The target is a type 12 methyltransferase from Corallococcus.

Target sequence: MSTGPVAPRFRWAMEVLSVAPDARVLEVGCGHGIALGLVAARPGDGCILGIDRSEKMITQALRRNADAVHAGRVLARTGTLADVDLGREPFDVAFAINVSLFAEDDARVELARLREHLRPGGALYLFHEAPVAAHAKRFATMAARNLESQGFSVRTVPATPSRACVVGQAPG

Starting minibinder: MSRRERRRREAERIRRELRRLKRRFARLFNRVERRMERRGSRSTPREERRLEREYNRERDDLEERLEEVLAQ

Folding the sequences together gives this model.
């Protein structure tokens, strides 16, 4: 298996994530841009927008991905999911890696906004890797409940006990 | 010792810190889980969410340092 410098949770997410070559992708909680770079490195003409509430993280993400940014394949913006400018064009796919908000009781506003910005039938992938299997399972349970409450069709992707991947598909 | 070898040893040190961090937080999460099982709760408690945020912050800091070392 790959021995690159990327933490295993990012490689796992890229293996699971189903993204067409020309897709518009959103990453919520992009941090300093590891996954942004991995998505942008895939062949095709797609683009990815990363958002994170930390301006420090966004600055680092833009620096890490400078070539892809100059090519127009990576964008990154500081903001919360509730408030940030997501643009008018819908995303084909959105994802988040270890973003606890999706398992919180009050994620309703954020999920409604994601649903509105996903194309009909677009998918939201929620990846979670935890030090304890029970916590990963609890994340999956809560995230699935929150997604269902907001009109997503939900499925779970098989994973090791310390990992969870919950996929919500927006109405067609 | 060469610059390259110093870099490798520092990276290994940081990886050990990441493993220790994971074990420490696994113990903390296990304590919270046992309390929830005794009470039968199905929702994630505020304490568990706080621990998750703290773990993520510390992990991210260590991973950032690891990347800096490997990029030298």
């Amino acid at each position: 298996m790959s021995t690159g410098p990327v933490a295993p949770r990012f490689r796992w997410a890229m293996e699971v994530l189903s993204v067409a070559p020309d897709a518009r992708v959103l990453e919520v909680g992009c941090g300093h841009g590891i996954a942004l770079g991995l998505v942008a490195a895939r062949p095709g003409d797609g683009c990815i927008l990363g958002i994170d509430r930390s301006e420090k993280m966004i600055t680092q993400a833009l620096r890490r991905n400078a070539d892809a940014v100059h090519a127009g394949r990576v964008l990154a913006r500081t903001g919360t999911l509730a408030d940030v400018d997501l643009g008018r064009e819908p995303f084909d796919v959105a994802f988040a890696i270890n973003v606890s908000l999706f398992a919180e009781d009050d994620a309703r506003v954020e999920l409604a906004r994601l649903r509105e910005h996903l194309r009909p039938g677009g998918a939201l992938y929620l990846f979670h890797e935890a030090p304890v299997a029970a916590h990963a399972k609890r994340f999956a349970t809560m995230a699935a409940r929150n997604l269902e409450s907001q009109g997503f069709s939900v499925r779970t992707v098989p994973a090791t006990p310390s990992r969870a991947c919950v996929v919500g598909q927006a109405p067609g | 010792m060469s610059r390259r070898e110093r870099r490798r040893r520092e990276a290994e040190r940081i990886r050990r810190e990441l493993r220790r961090l994971k074990r420490r937080f696994a113990r903390l999460f296990n304590r919270v889980e046992r309390r929830m099982e005794r009470r039968g709760s199905r929702s994630t408690p505020r304490e568990e969410r706080r621990l998750e945020r703290e773990y993520n912050r510390e992990r991210d800091d260590l991973e950032e340092r690891l990347e800096e070392v490997l990029a030298q």

All structures and binding effects here are computed, not measured.

## Mutant 1

The binder takes F to T at position 25, E to L at 63 and E to K at 64. F25 has no steady contact, E63 salt-bridges target R9, and E64 hydrogen-bonds to target Q60. Predicted binding shows a large loss against the starting design, which remains the parent. No reliable pose emerges, though losing the R9 pairing plausibly contributes.

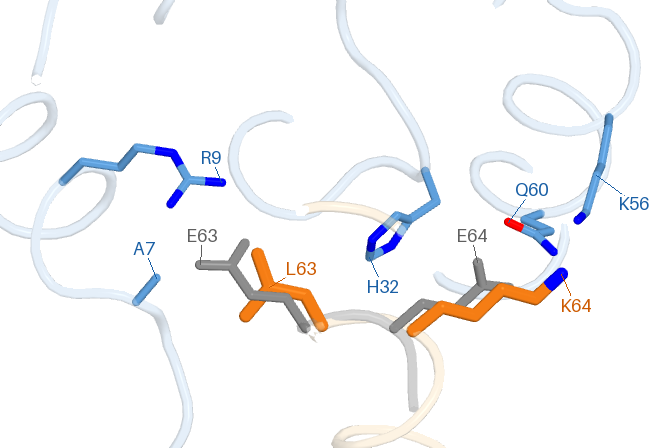
E to L at 63 and E to K at 64 are overlaid on the parent's pose near target R9 and Q60, with old side chains gray, new ones orange and target residues blue. Throughout, dashed lines are the polar contacts of just the one model drawn; some don't hold up in repeat predictions, and the text doesn't count them.

## Mutant 2

Next come N to T at position 30, E to S at 52 and R to Q at 59, which respectively contact target V132, H128 with H135, and R9. Predicted affinity is about unchanged. S52 keeps a hydrogen bond to H135, while T30 and Q59 only graze the target. New bonds, including binder N56 to the target's N98 backbone, may compensate.

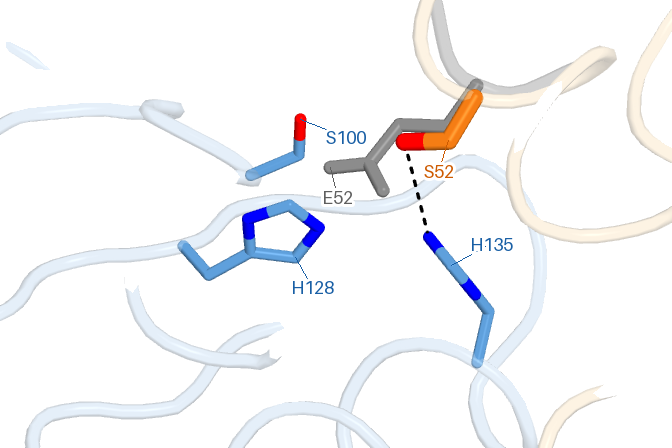
E to S at 52, near target S100, H128 and H135.

## Mutant 3

E to W at position 33 and R to E at 59 replace residues lying against target A134 and R9. This mutant is expected to associate far less readily than the parent. It cannot be placed confidently, so the cause is unclear, although an acid near R9 looks attractive on charge alone.

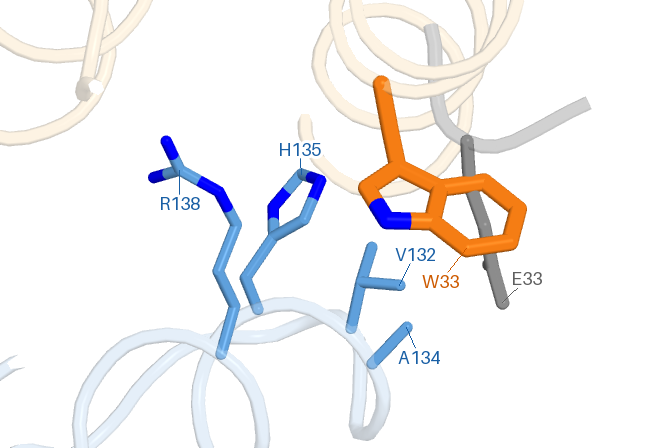
E to W at 33, near target A134, H135 and R138.

## Mutant 4

A to K at position 26 and T to F at 44 accompany R to E at 59. The old residues rest on target P131, brush R138 and lie against R9, respectively. The mutations reduce predicted binding, leaving no dependable pose. Binder E59 is common to this loss and the last, making it a suspect, but it is never tested alone.

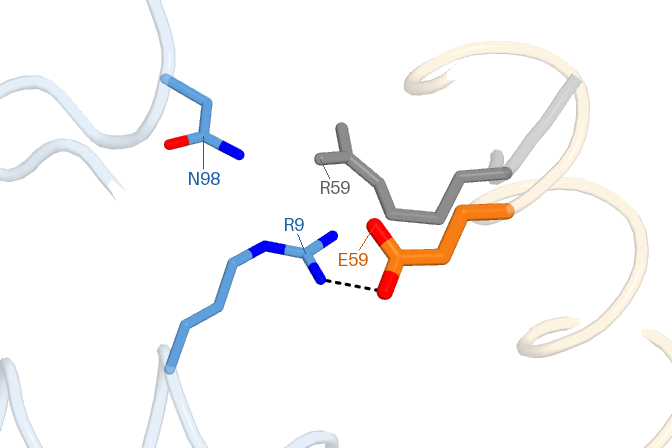
R to E at 59, near target R9 and N98.

## Mutant 5

The binder is altered by F to Y at position 25, R to Q at 59 and E to L at 63; the last two positions contact target R9. Its modelled grip loosens greatly, and its placement is uncertain. Since mutant 2 tolerates Q59, suspicion falls on losing binder F25 or the E63 salt bridge.

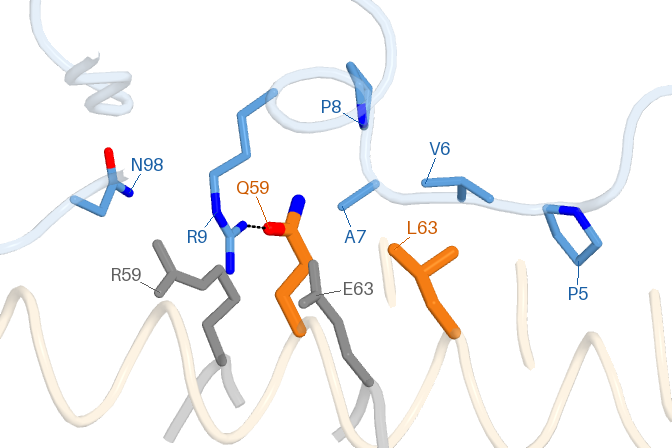
R to Q at 59 and E to L at 63, near target R9 and N98.

## Mutant 6

Here we have E to D at position 33, R to Q at 42 and E to L at 48. E33 touches target A134, R42 skims target R138 and M142, and E48 bonds to target H135 and R138. Computed binding is level with the parent. L48 still rests on H135, and D33 now bonds to both H135 and R138, perhaps taking over the lost acid's role.

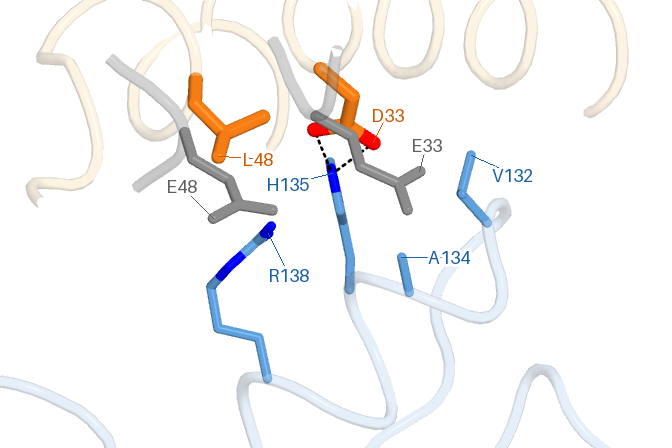
E to D at 33 and E to L at 48, near target H135 and R138.

## Mutant 7

E to S at position 52 returns, with E to F at 64. E52 hydrogen-bonds to target H128 and H135, and E64 to target Q60. Predicted affinity improves, and this becomes the parent. F64 lies against target H32 and Q60, S52 makes only light contact, and binder N56 gains hydrogen bonds to target N98. The ring may bury more surface while serine lets the helix settle, but their contributions are not separated.

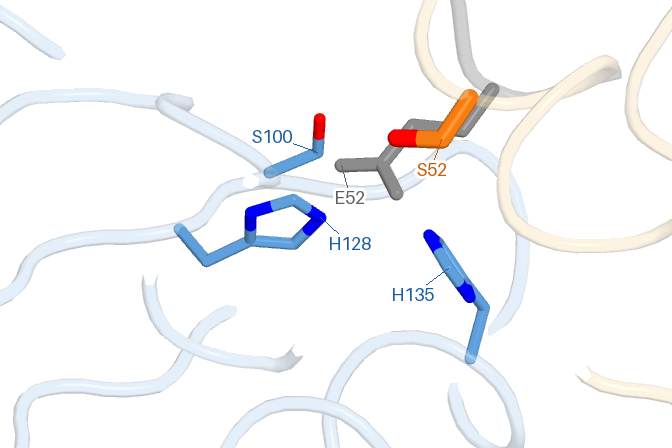
E to S at 52, beside target S100, H128 and H135.

## Mutant 8

K to R at position 22 and E to D at 48 preserve charge. K22 touches target P131, while E48 engages target H135 and R138. The mutant is predicted to associate about as readily as the parent. R22 adds a hydrogen bond to the target's A130 backbone, and D48 retains both polar bonds with less packing, apparently an even trade.

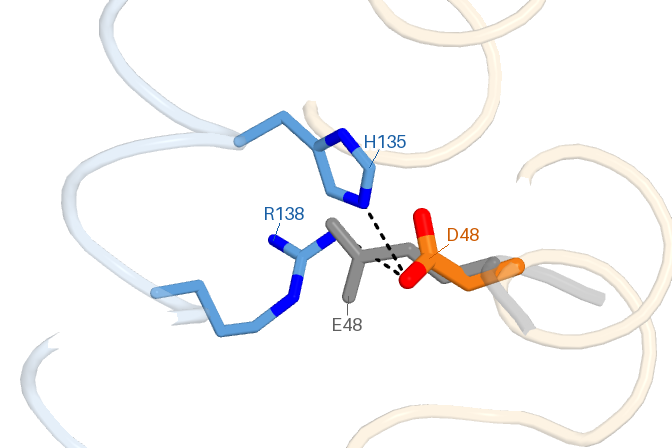
E to D at 48, near target H135 and R138.

## Mutant 9

The mutations are R to A at position 13, F to L at 29 and R to W at 49. R13 has no steady partner, F29 covers target P131, V132 and H135, and R49 leans on target E104. Together the changes improve predicted binding, and all three carry forward. L29 keeps the same partners, while W49 spreads across target A103, E104, H135, F139 and M142. Covering this partly hydrophobic patch probably explains the gain, though that mutation is not isolated.

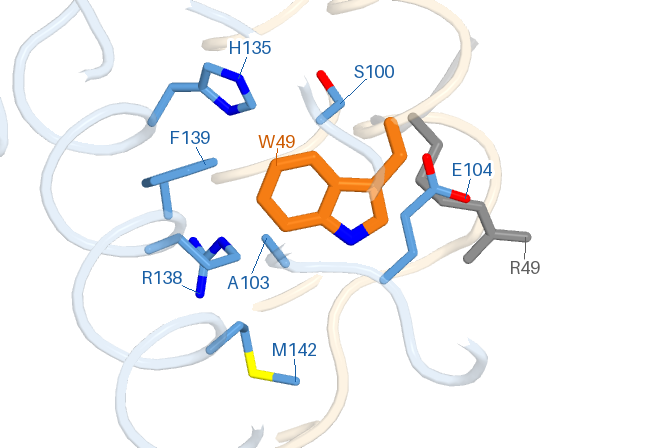
R to W at 49, among target A103, E104, H135, F139 and M142.

## Mutant 10

The binder receives R to Q at position 7, which lacks steady contact, and W to F at 49, on the patch around target F139. Its modelled grip stays about the same. F49 reaches all of tryptophan's partners plus target R138, suggesting that either aromatic ring serves.

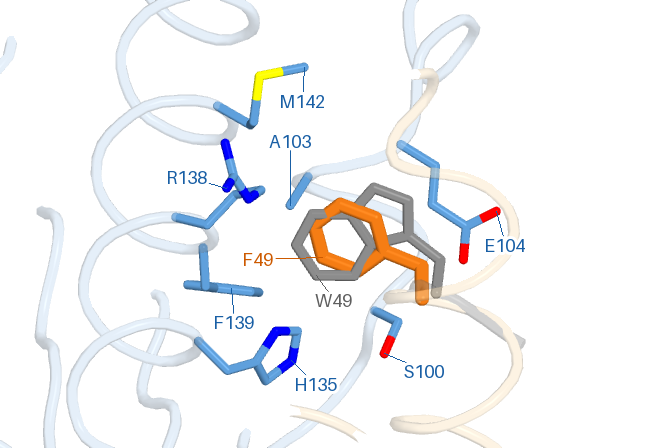
W to F at 49, among target H135, R138, F139 and M142.

## Mutant 11

E to G at position 48 and R to G at 53 replace the salt-bridge partners of target R138 and E104. The predicted result is parity with the parent. Both glycines scarcely reach the target, so these bridges seem dispensable, although a new hydrogen bond from binder E33 to target H135 may compensate.

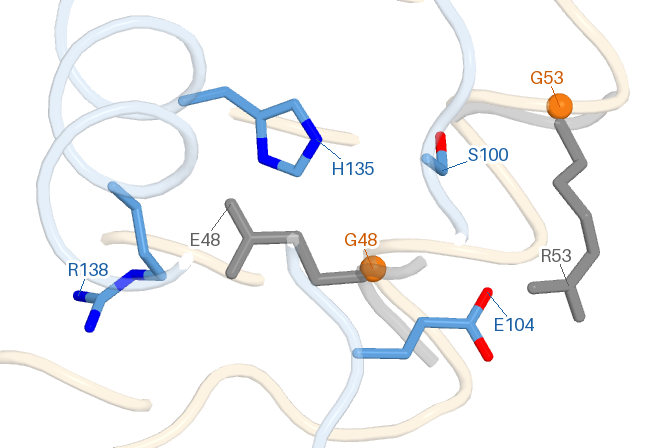
E to G at 48 and R to G at 53, near target E104, H135 and R138.

## Mutant 12

W to M at position 49 and F to I at 64 replace the rings on the target's F139 patch and its H32 and Q60. Predicted affinity weakens. M49 contacts only target S100 and E104, and I64 only H32. Hydrophobicity alone seems insufficient at one or both sites.

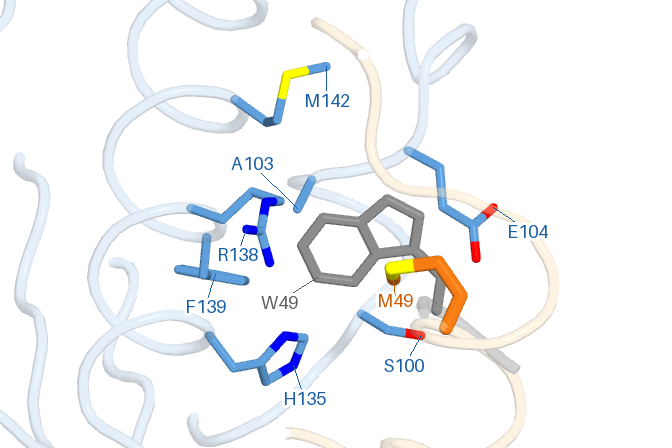
W to M at 49, near target S100, E104 and F139.

## Mutant 13

R to F at position 7 and A to Q at 71 change residues without steady target contacts. Modelled association is much like the parent's. F7 finds no partner and Q71 just brushes target S2, consistent with both lying outside the main interface.

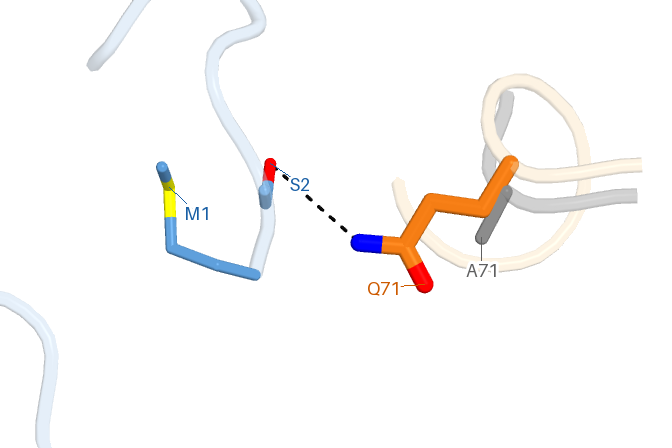
A to Q at 71, near target M1 and S2.

## Mutant 14

W to M at position 49 now comes with F to Q at 64, again replacing the rings against target F139 and H32. The pair reduces predicted binding. M49 hardly engages its patch, and Q64 hydrogen-bonds to target Q60 but loses H32. The shared methionine could explain both this result and mutant 12, leaving the cost at 64 uncertain.

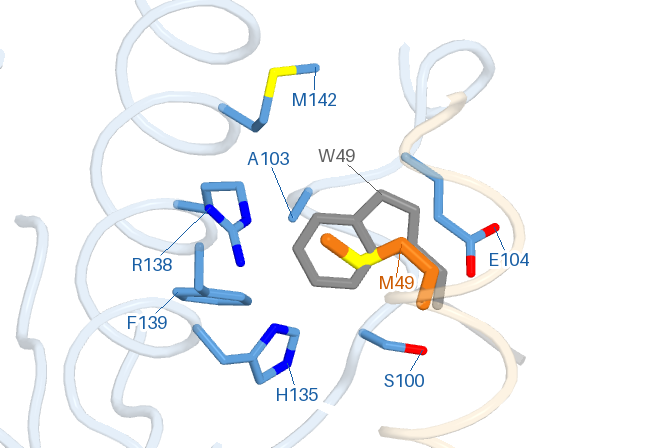
W to M at 49, near target A103, E104 and H135.

## Mutant 15

The binder takes E to I at position 33 and M to I at 36. E33 touches target A134 and salt-bridges target R138, on which M36 also rests. The predicted grip tightens, making this the parent. I33 fits against target A134, H135 and R138, and I36 keeps the R138 contact. Nonpolar packing along that arginine may be worth more than the salt bridge, though either mutation could be responsible.

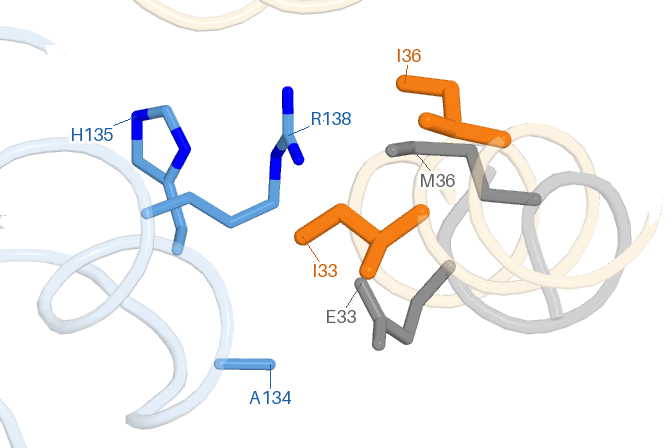
E to I at 33 and M to I at 36, near target A134, H135 and R138.

## Mutant 16

A to G at position 26 joins L to T at 29 and E to K at 48. A26 touches target P131, L29 target P131 and H135, and E48 bonds to target H135 and R138. Computed binding shows a large loss. G26 and T29 both leave P131, though T29 hydrogen-bonds to H135, which K48 merely grazes. Since position 48 tolerates leucine and glycine, losing the acid is an unlikely sole cause. Repulsion from R138, lost P131 packing or a less stable binder helix could contribute.

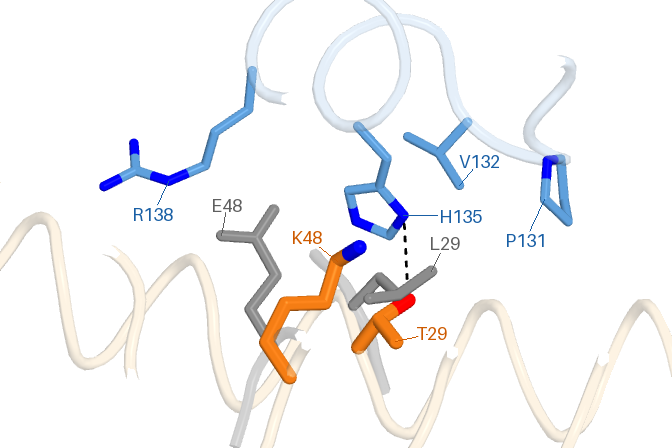
L to T at 29 and E to K at 48, near target P131, H135 and R138.

## What the target favors

The best design is mutant 15, predicted to bind far better than the start. It carries the new residues A13, L29, I33, I36, W49, S52 and F64.

Final sequence: MSRRERRRREAEAIRRELRRLKRRFARLLNRVIRRIERRGSRSTPREEWRLSREYNRERDDLEFRLEEVLAQ

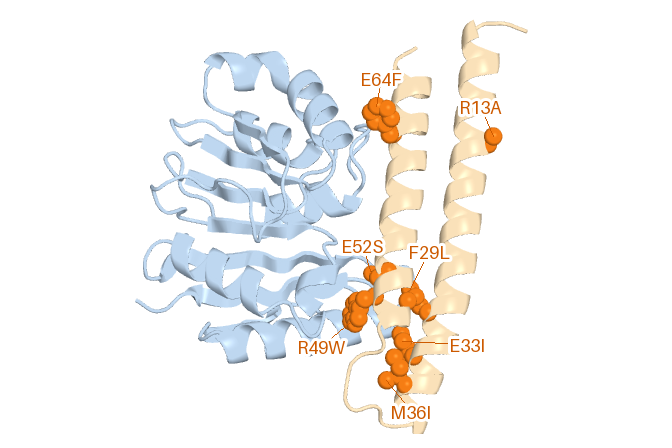
The final complex, with the target pale blue, the binder pale orange and changed side chains as orange spheres.

The predictions favor an aromatic ring, W or F, at binder position 49 against target H135, F139 and M142, and probably another at 64 against target H32 and Q60. They favor nonpolar side chains at binder 29, 33 and 36 along the target stretch from P131 to R138. Small polar binder residues S52 and N56 supply hydrogen bonds, while D60 and E63 pair with target R9.

Salt bridges from binder 48 and 53 appear optional. The predictions disfavor designs with methionine at 49 or glutamate at 59, those replacing F25 and E63 together, and one combining lysine at 48 with reduced packing at 26 and 29. Because every mutant carries several changes, these preferences at single positions remain inferences.